Student: Which surface does this antibody Fv cover on its target, an HMA domain-containing protein from Heyndrickxia?

Target: MENMTVYAKNATDPSQIQLIEHELKKMDGIERVLSDTNDGEIKIEFNPGQLTQREIITKMEELNVHLILEE

Starting antibody: VH: EVQLVESGGGLVQPGGSLRLSCVASGLTLSNHDMSWVRQAPGKGLEWVSAIRPIGGSTYYSDSVKGRFTISRDSSMNTLYLQMDSLRVEDTAVYFCARPIGGIVVSDGNYRILRGYWGQGTLVTVSS VL: QSVVTQPPSVSAAPGQKVTISCSGGSFNDDKEFTSWYQQLPGTAPKLLIYDDNQRPSGIPDRFSGSKSGTSATLDITGLQTGDEADYYCGTLNFFTKRYVFGGGTKLTVL

The predicted pose of the binder on its target:
Amino acid sequence: MENMTVYAKNATDPSQIQLIEHELKKMDGIERVLSDTNDGEIKIEFNPGQLTQREIITKMEELNVHLILEE
Amino acid sequence: EVQLVESGGGLVQPGGSLRLSCVASGLTLSNHDMSWVRQAPGKGLEWVSAIRPIGGSTYYSDSVKGRFTISRDSSMNTLYLQMDSLRVEDTAVYFCARPIGGIVVSDGNYRILRGYWGQGTLVTVSS
Amino acid sequence: QSVVTQPPSVSAAPGQKVTISCSGGSFNDDKEFTSWYQQLPGTAPKLLIYDDNQRPSGIPDRFSGSKSGTSATLDITGLQTGDEADYYCGTLNFFTKRYVFGGGTKLTVL
């Protein structure tokens, strides 16, 4: 199992977070999703034999998650 | 490249005050989990304070709560630590850090952040 | 404030494996996340491992982290003389946002 951490600007809205968690938990290989709506932190535990970080990020972008941009 | 540069350390008497600054380049501070971490001479690391990305919630170790205040200025891309009621046991090198890695997204791509640390600024509290 | 415990020192010969433990934190239910740091003398710490087992780019795969229900560990294989340093674990609770360092482990390569 591996963990990944992302931050999302719109992950402070409870209804948006509920959707994000629900849709991520449907993916084969997702074990757990933790969200902190105070700072938009999302931690995802996943099986790297079933799912890659890139696939998870792509799914979040499909859900209109506004991940923090740098540069 | 990311750089964190601390300043404001020095010699101060017990009960005195100092303000530390950390100027960041290559990293937008308000988007990151930023911390102050200190190390007394010959001792281990001690987490002092953190400020969270986005909303800027602040957290403090029990040893400094009520005496120290973390803040940031987004326009100057600078992290601060206001230290009041200083004690001899606050003597340490103070590091500005993004101590934990994570993923950020950059226009159609993503980037894995490494941990980033400044070189530290020495605070000596002595009578 | 939680106490997080590391052995004060560990030693092994070049080419060997060492394991450094980190215990005494709240490691149940994966609400605590662990990082590992290397500190060479007179320098700032360097991140080796975060989120229990994630290796940032530029860290060789002979460094690995793991966590089980009572402790976290850092494994260093293929030990080199340049690995001689102090090593710290750090724990972050996801909900309280408190970060706690272990006391540090001095690694000697003999």

Tutor: It covers strands bearing several acidic side chains, part of a helix and the C-terminal tail. All structures and outcomes here are computed, not measured. Numbering runs sequentially along each chain; antibody residues are marked heavy or light, and the rest are the target's.

Student: The first trial puts isoleucine in place of heavy Ser106, which hydrogen-bonds to Glu70's backbone, and arginine in place of heavy Ile112, which grazes Gln53. Does binding improve?

Tutor: Yes, predicted binding improves, and both enter the parent sequence, the best design so far. The isoleucine rests against Glu70 and the arginine forms a salt bridge with Glu2. Either could be responsible.

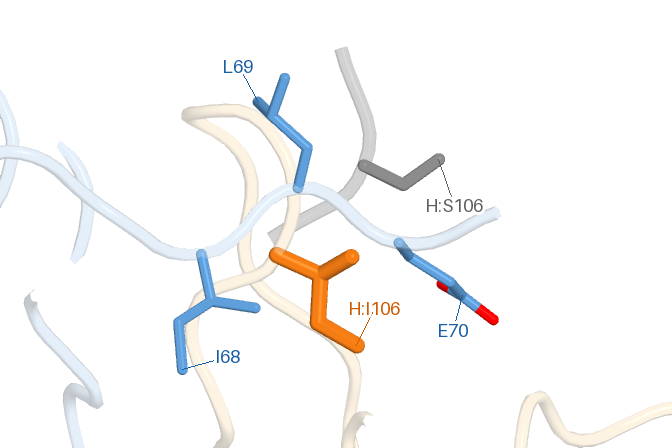
Isoleucine (orange) in place of heavy Ser106 (gray, overlaid on the new pose), with target Ile68, Leu69 and Glu70 (blue). In every panel, a dashed line is a polar contact in that particular model; some don't hold up in repeat predictions, and the text doesn't count them.

Student: Heavy Arg111 forms a salt bridge with Glu70. Does phenylalanine in its place strengthen the hold?

Tutor: No, modelled binding stays roughly level, so the parent sequence stands. Phenylalanine finds no lasting contact, but new contacts with Tyr7 elsewhere may compensate.

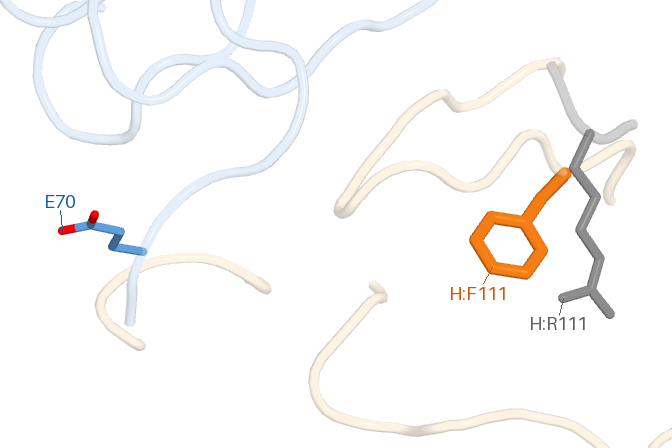
Phenylalanine in place of heavy Arg111, with target Glu70.

Student: Leucine in place of light Lys97, which pairs with Asp36 and Glu41: good idea or bad?

Tutor: Bad; predicted binding drops sharply. No reliable bound arrangement emerges, plausibly because leucine cannot balance those two negative charges.

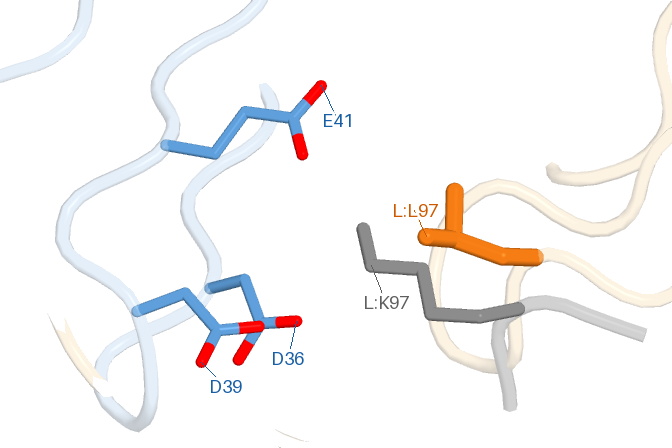
Leucine in place of light Lys97, with target Asp36, Asp39 and Glu41.

Student: Heavy Pro53 lies against Tyr7, and heavy Ile106 against Glu70. How do alanine and serine in their respective places change binding?

Tutor: They erode predicted binding. Alanine only brushes Tyr7, and serine Leu69. Both probably leave looser packing, though their effects cannot be separated.

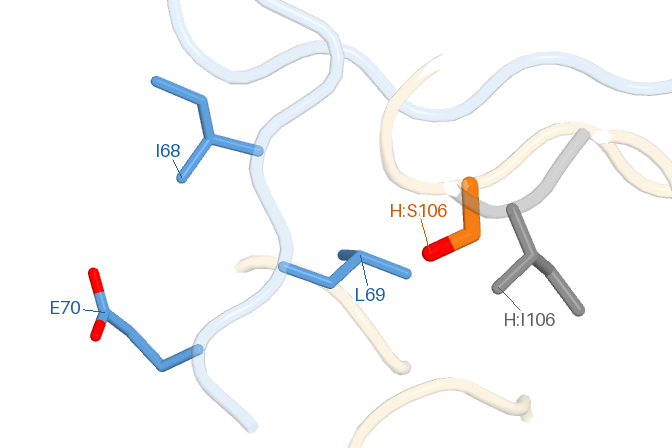
Serine in place of heavy Ile106, with target Ile68, Leu69 and Glu70.

Student: Heavy Asn31 touches Ile68 and hydrogen-bonds to Leu69's backbone. Does aspartate in its place improve on the parent sequence?

Tutor: No, computed binding declines. Aspartate keeps neither contact; its side chain cannot donate a hydrogen bond, and the acidic tail may repel it.

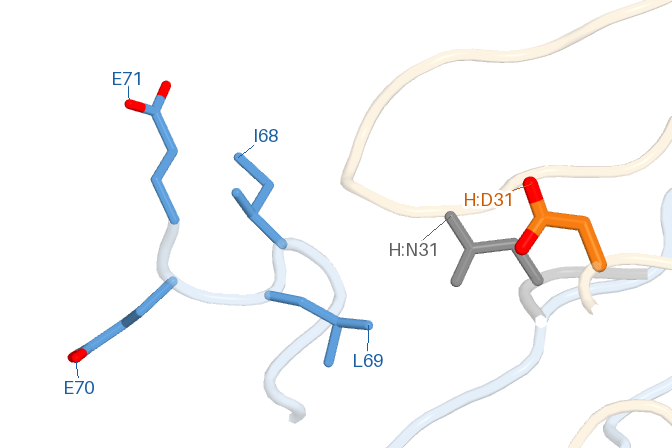
Aspartate in place of heavy Asn31, with target Ile68 through Glu71.

Student: Does arginine in place of that same heavy Asn31 strengthen the hold?

Tutor: Yes, it strengthens predicted binding and is kept. Arginine lies along Leu69 and Glu70, and heavy Arg52 gains a hydrogen bond to Tyr7, although heavy Arg111 loses its salt bridge. A long, positive side chain seems to suit the acidic tail.

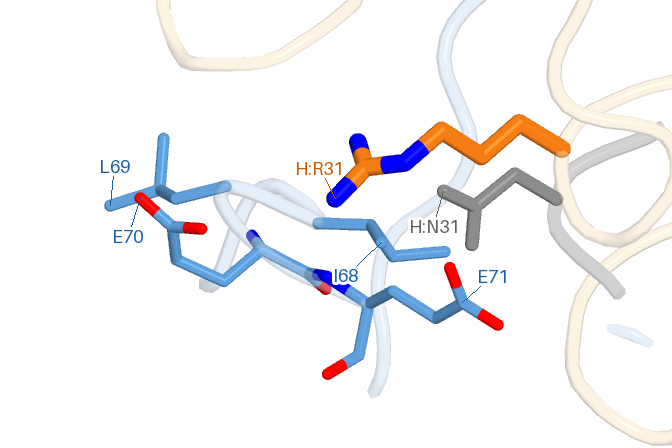
Arginine in place of heavy Asn31, with target Ile68 through Glu71.

Student: Heavy Asp107 touches Leu69 near the like-charged Glu70, and heavy Asn109 hydrogen-bonds to Arg54. Phenylalanine and tryptophan in their respective places: good idea or bad?

Tutor: Bad; expected affinity falls. Phenylalanine spreads across Ile68 through Glu71, but tryptophan finds no stable partner and heavy Tyr110 leaves Ile57. Losses at the helix may outweigh gains at the tail.

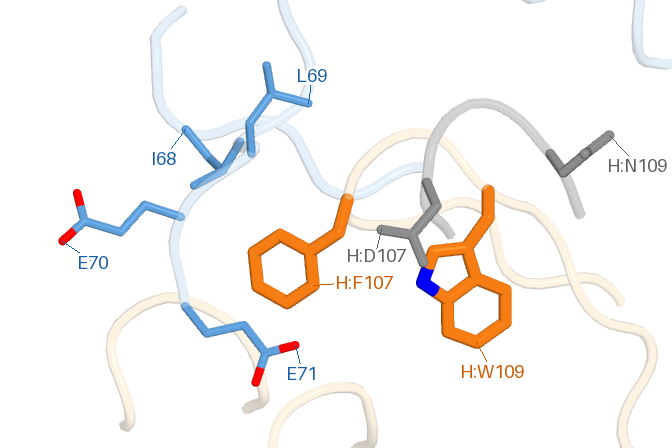
Phenylalanine and tryptophan in place of heavy Asp107 and Asn109, old binder overlaid on the new pose, with target Ile68 through Glu71.

Student: How does glycine in place of heavy Val104, which only grazes Thr5, change binding?

Tutor: It severely erodes modelled binding. Glycine makes no lasting contact, and heavy Val105 loses Met4. That hardly explains so large a drop; perhaps valine holds the loop in shape.

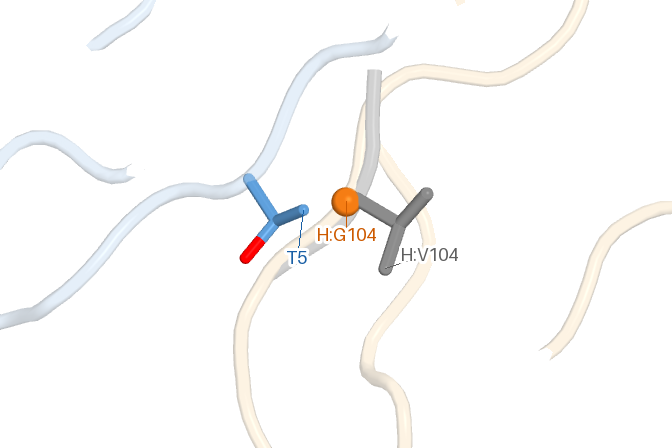
Glycine in place of heavy Val104, with target Thr5.

Student: Heavy Gly108 hydrogen-bonds through its backbone to Arg54, and heavy Tyr110 leans on Gln53 and Ile57. With serine and proline in their respective places, does binding improve?

Tutor: Yes, predicted binding improves, and both join the parent sequence. Those contacts persist, while heavy Asp107 gains contacts with Glu71. The pair may stiffen the loop in a favorable shape, but neither is tested alone.

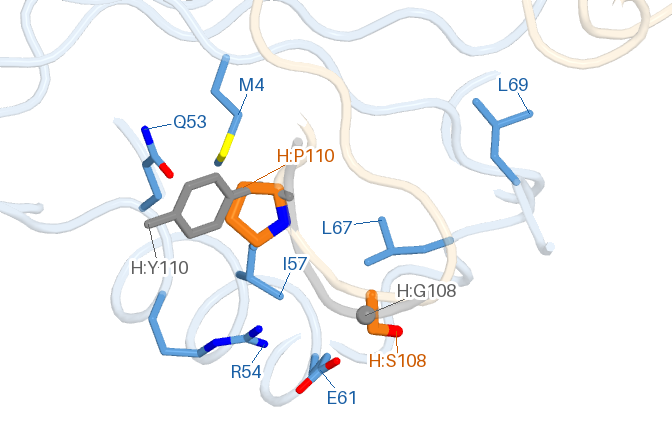
Serine and proline in place of heavy Gly108 and Tyr110, with target residues including Gln53, Arg54 and Ile57.

Student: Light Phe94 nestles against Leu34, Ser35, Asp36, Glu41 and Lys43. Does aspartate in its place strengthen the hold?

Tutor: No, computed binding gets far weaker, with no dependable placement on the target. Losing the ring while adding negative charge beside two acids is the likely cause.

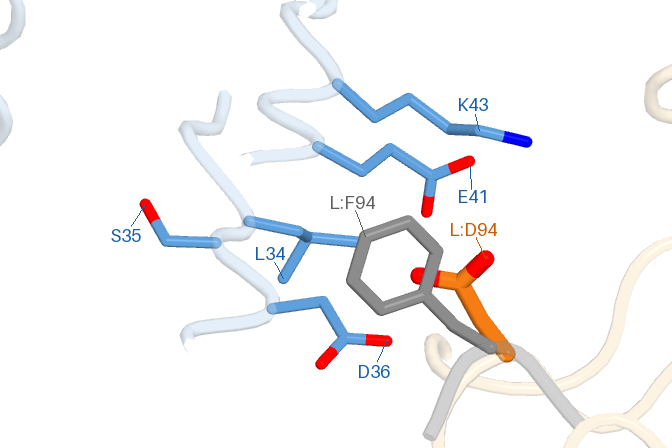
Aspartate in place of light Phe94, with target Leu34, Ser35, Asp36, Glu41 and Lys43.

Student: Phenylalanine in place of heavy Tyr59, which has no consistent target contact: good idea or bad?

Tutor: Neither, really. Predicted binding holds steady, and tyrosine stays. Phenylalanine makes no consistent contact either, so the hydroxyl appears dispensable.

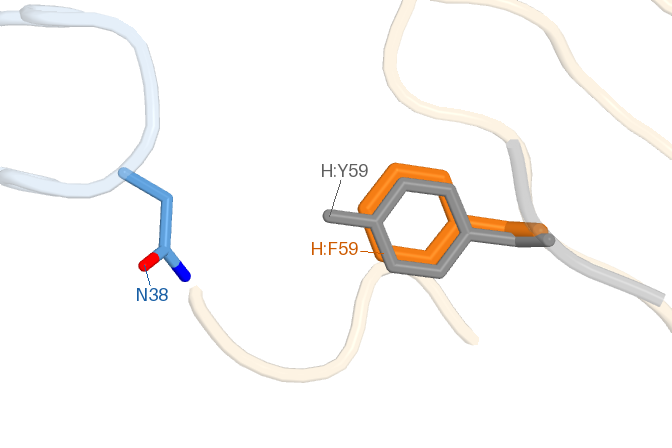
Phenylalanine in place of heavy Tyr59, with target Asn38.

Student: At those same two sites, how do arginine in place of heavy Tyr59 and leucine in place of light Phe94 change binding?

Tutor: They greatly erode modelled binding. Arginine gains a salt bridge with Asp39, but leucine reaches only Leu34 and Lys43. Given the aspartate trial, the missing ring is the likelier culprit, though arginine may contribute.

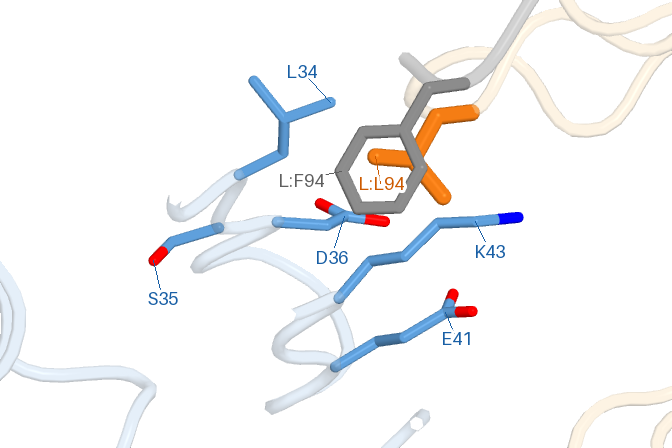
Leucine in place of light Phe94, with target Leu34, Ser35, Asp36, Glu41 and Lys43.

Student: Does leucine in place of heavy Pro53, which rests on Tyr7, improve on the parent sequence?

Tutor: No, predicted binding declines. Leucine still meets Tyr7, but heavy Arg52 loses its hydrogen bond there and heavy Asp107 loses Glu71. Proline's compact ring may help position its neighbor.

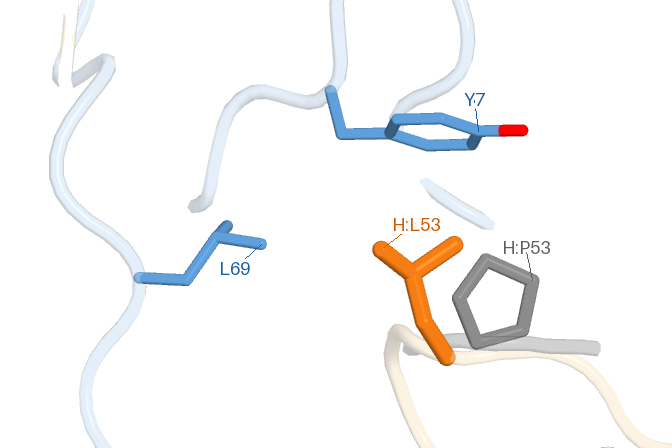
Leucine in place of heavy Pro53, with target Tyr7 and Leu69.

Student: Heavy Arg52 hydrogen-bonds to Tyr7 and forms salt bridges with Asp39 and Glu41. Does histidine in its place strengthen the hold?

Tutor: No, computed binding weakens. Histidine only skims all three, probably because it is shorter and mostly uncharged.

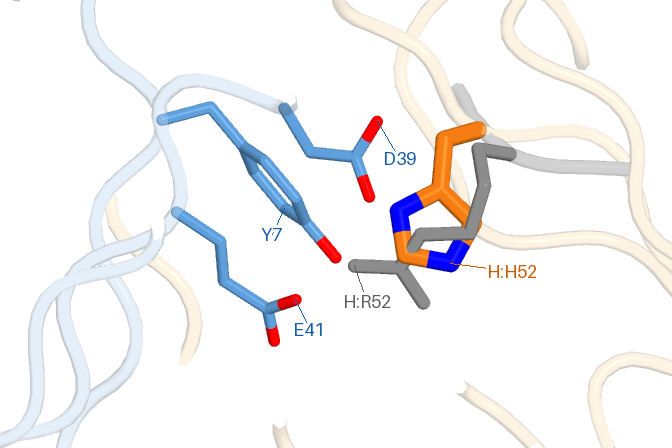
Histidine in place of heavy Arg52, with target Tyr7, Asp39 and Glu41.

Student: Lysine in place of heavy Arg112, which now just brushes Glu2: good idea or bad?

Tutor: Bad; expected affinity drops. Lysine keeps the charge but has no regular partner. Arginine's reach may matter, though so faint a contact explains little.

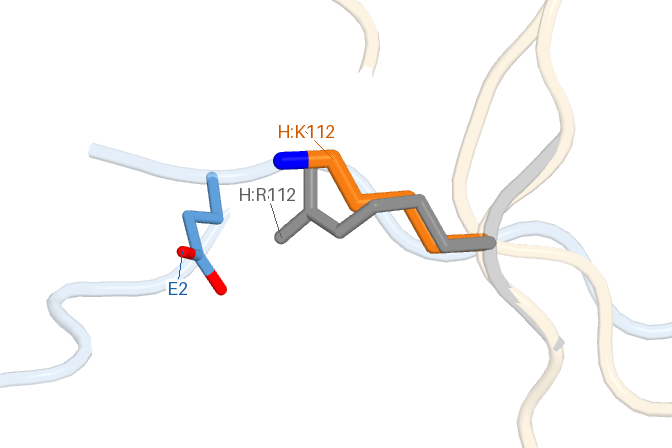
Lysine in place of heavy Arg112, with target Glu2.

Student: Heavy Pro53 touches Tyr7, while light Asp51 hydrogen-bonds to Asn3 and forms a salt bridge with Lys43. How do isoleucine and histidine in their respective places change binding?

Tutor: They sharply erode predicted binding. Isoleucine keeps Tyr7, but heavy Arg52 again loses its bond there. Histidine touches Asn3 without hydrogen-bonding to it, and trades the Lys43 salt bridge for a hydrogen bond. Both substitutions may hurt.

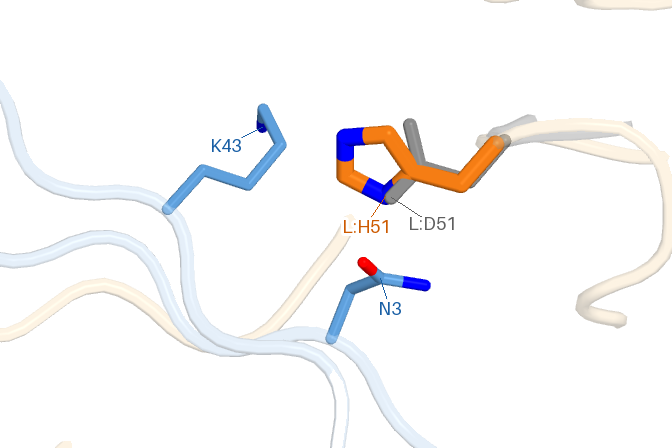
Histidine in place of light Asp51, with target Asn3 and Lys43.

Student: Heavy Asp107 hydrogen-bonds to the backbones of Leu69 and Glu71, and light Phe95 grazes Ser35 and Asp36. With threonine and leucine in their respective places, does binding improve?

Tutor: No, modelled binding declines. Leucine grazes the same residues, while threonine retains only a faint touch on Leu67. Releasing the tail probably costs most, though this trial cannot isolate it.

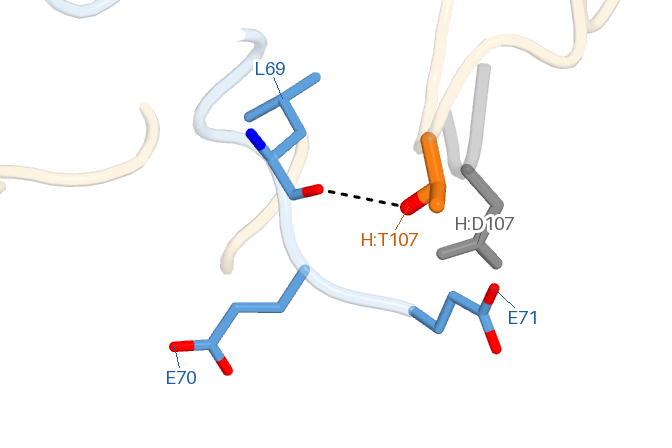
Threonine in place of heavy Asp107, with target Leu69, Glu70 and Glu71.

Student: Which design comes out best?

Tutor: The one carrying heavy Arg31, Ile106, Ser108, Pro110 and Arg112. It is predicted to bind far better than the start, with a confidently modelled interface.

Its sequence: VH: EVQLVESGGGLVQPGGSLRLSCVASGLTLSRHDMSWVRQAPGKGLEWVSAIRPIGGSTYYSDSVKGRFTISRDSSMNTLYLQMDSLRVEDTAVYFCARPIGGIVVIDSNPRRLRGYWGQGTLVTVSS VL: QSVVTQPPSVSAAPGQKVTISCSGGSFNDDKEFTSWYQQLPGTAPKLLIYDDNQRPSGIPDRFSGSKSGTSATLDITGLQTGDEADYYCGTLNFFTKRYVFGGGTKLTVL

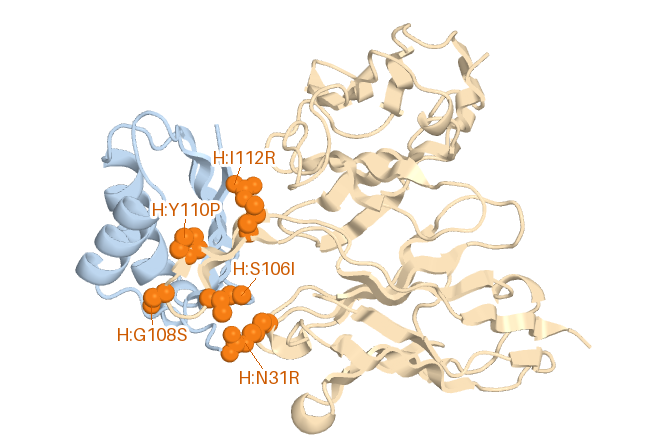
The final complex, target pale blue and binder pale orange, with substituted side chains as orange spheres.

Student: So what does this target want from a binder?

Tutor: On the strands, the predictions favor long, positive side chains, heavy Arg52 and light Lys97, facing the patch formed by Asp36, Asp39 and Glu41. They also favor an aromatic ring at light 94, proline at heavy 53 against Tyr7, and probably an acid at light 51 for Lys43.

Heavy Ile103 and heavy Val105 pair their backbones with Thr5, with valine preferred over glycine between them. Along the tail, the favored design has arginine at heavy 31, isoleucine at heavy 106 and aspartate at heavy 107, despite the neighboring acids. Heavy Ser108, Asn109 and Pro110 meet the helix, and arginine is preferred over lysine at heavy 112. Several of these preferences rest on paired substitutions.

The predictions disfavor adding acids at heavy 31 or light 94, removing the charges facing the acidic patch, and giving up residues that appear to shape the loops. An extra contact is no assurance of better predicted binding when established ones are lost.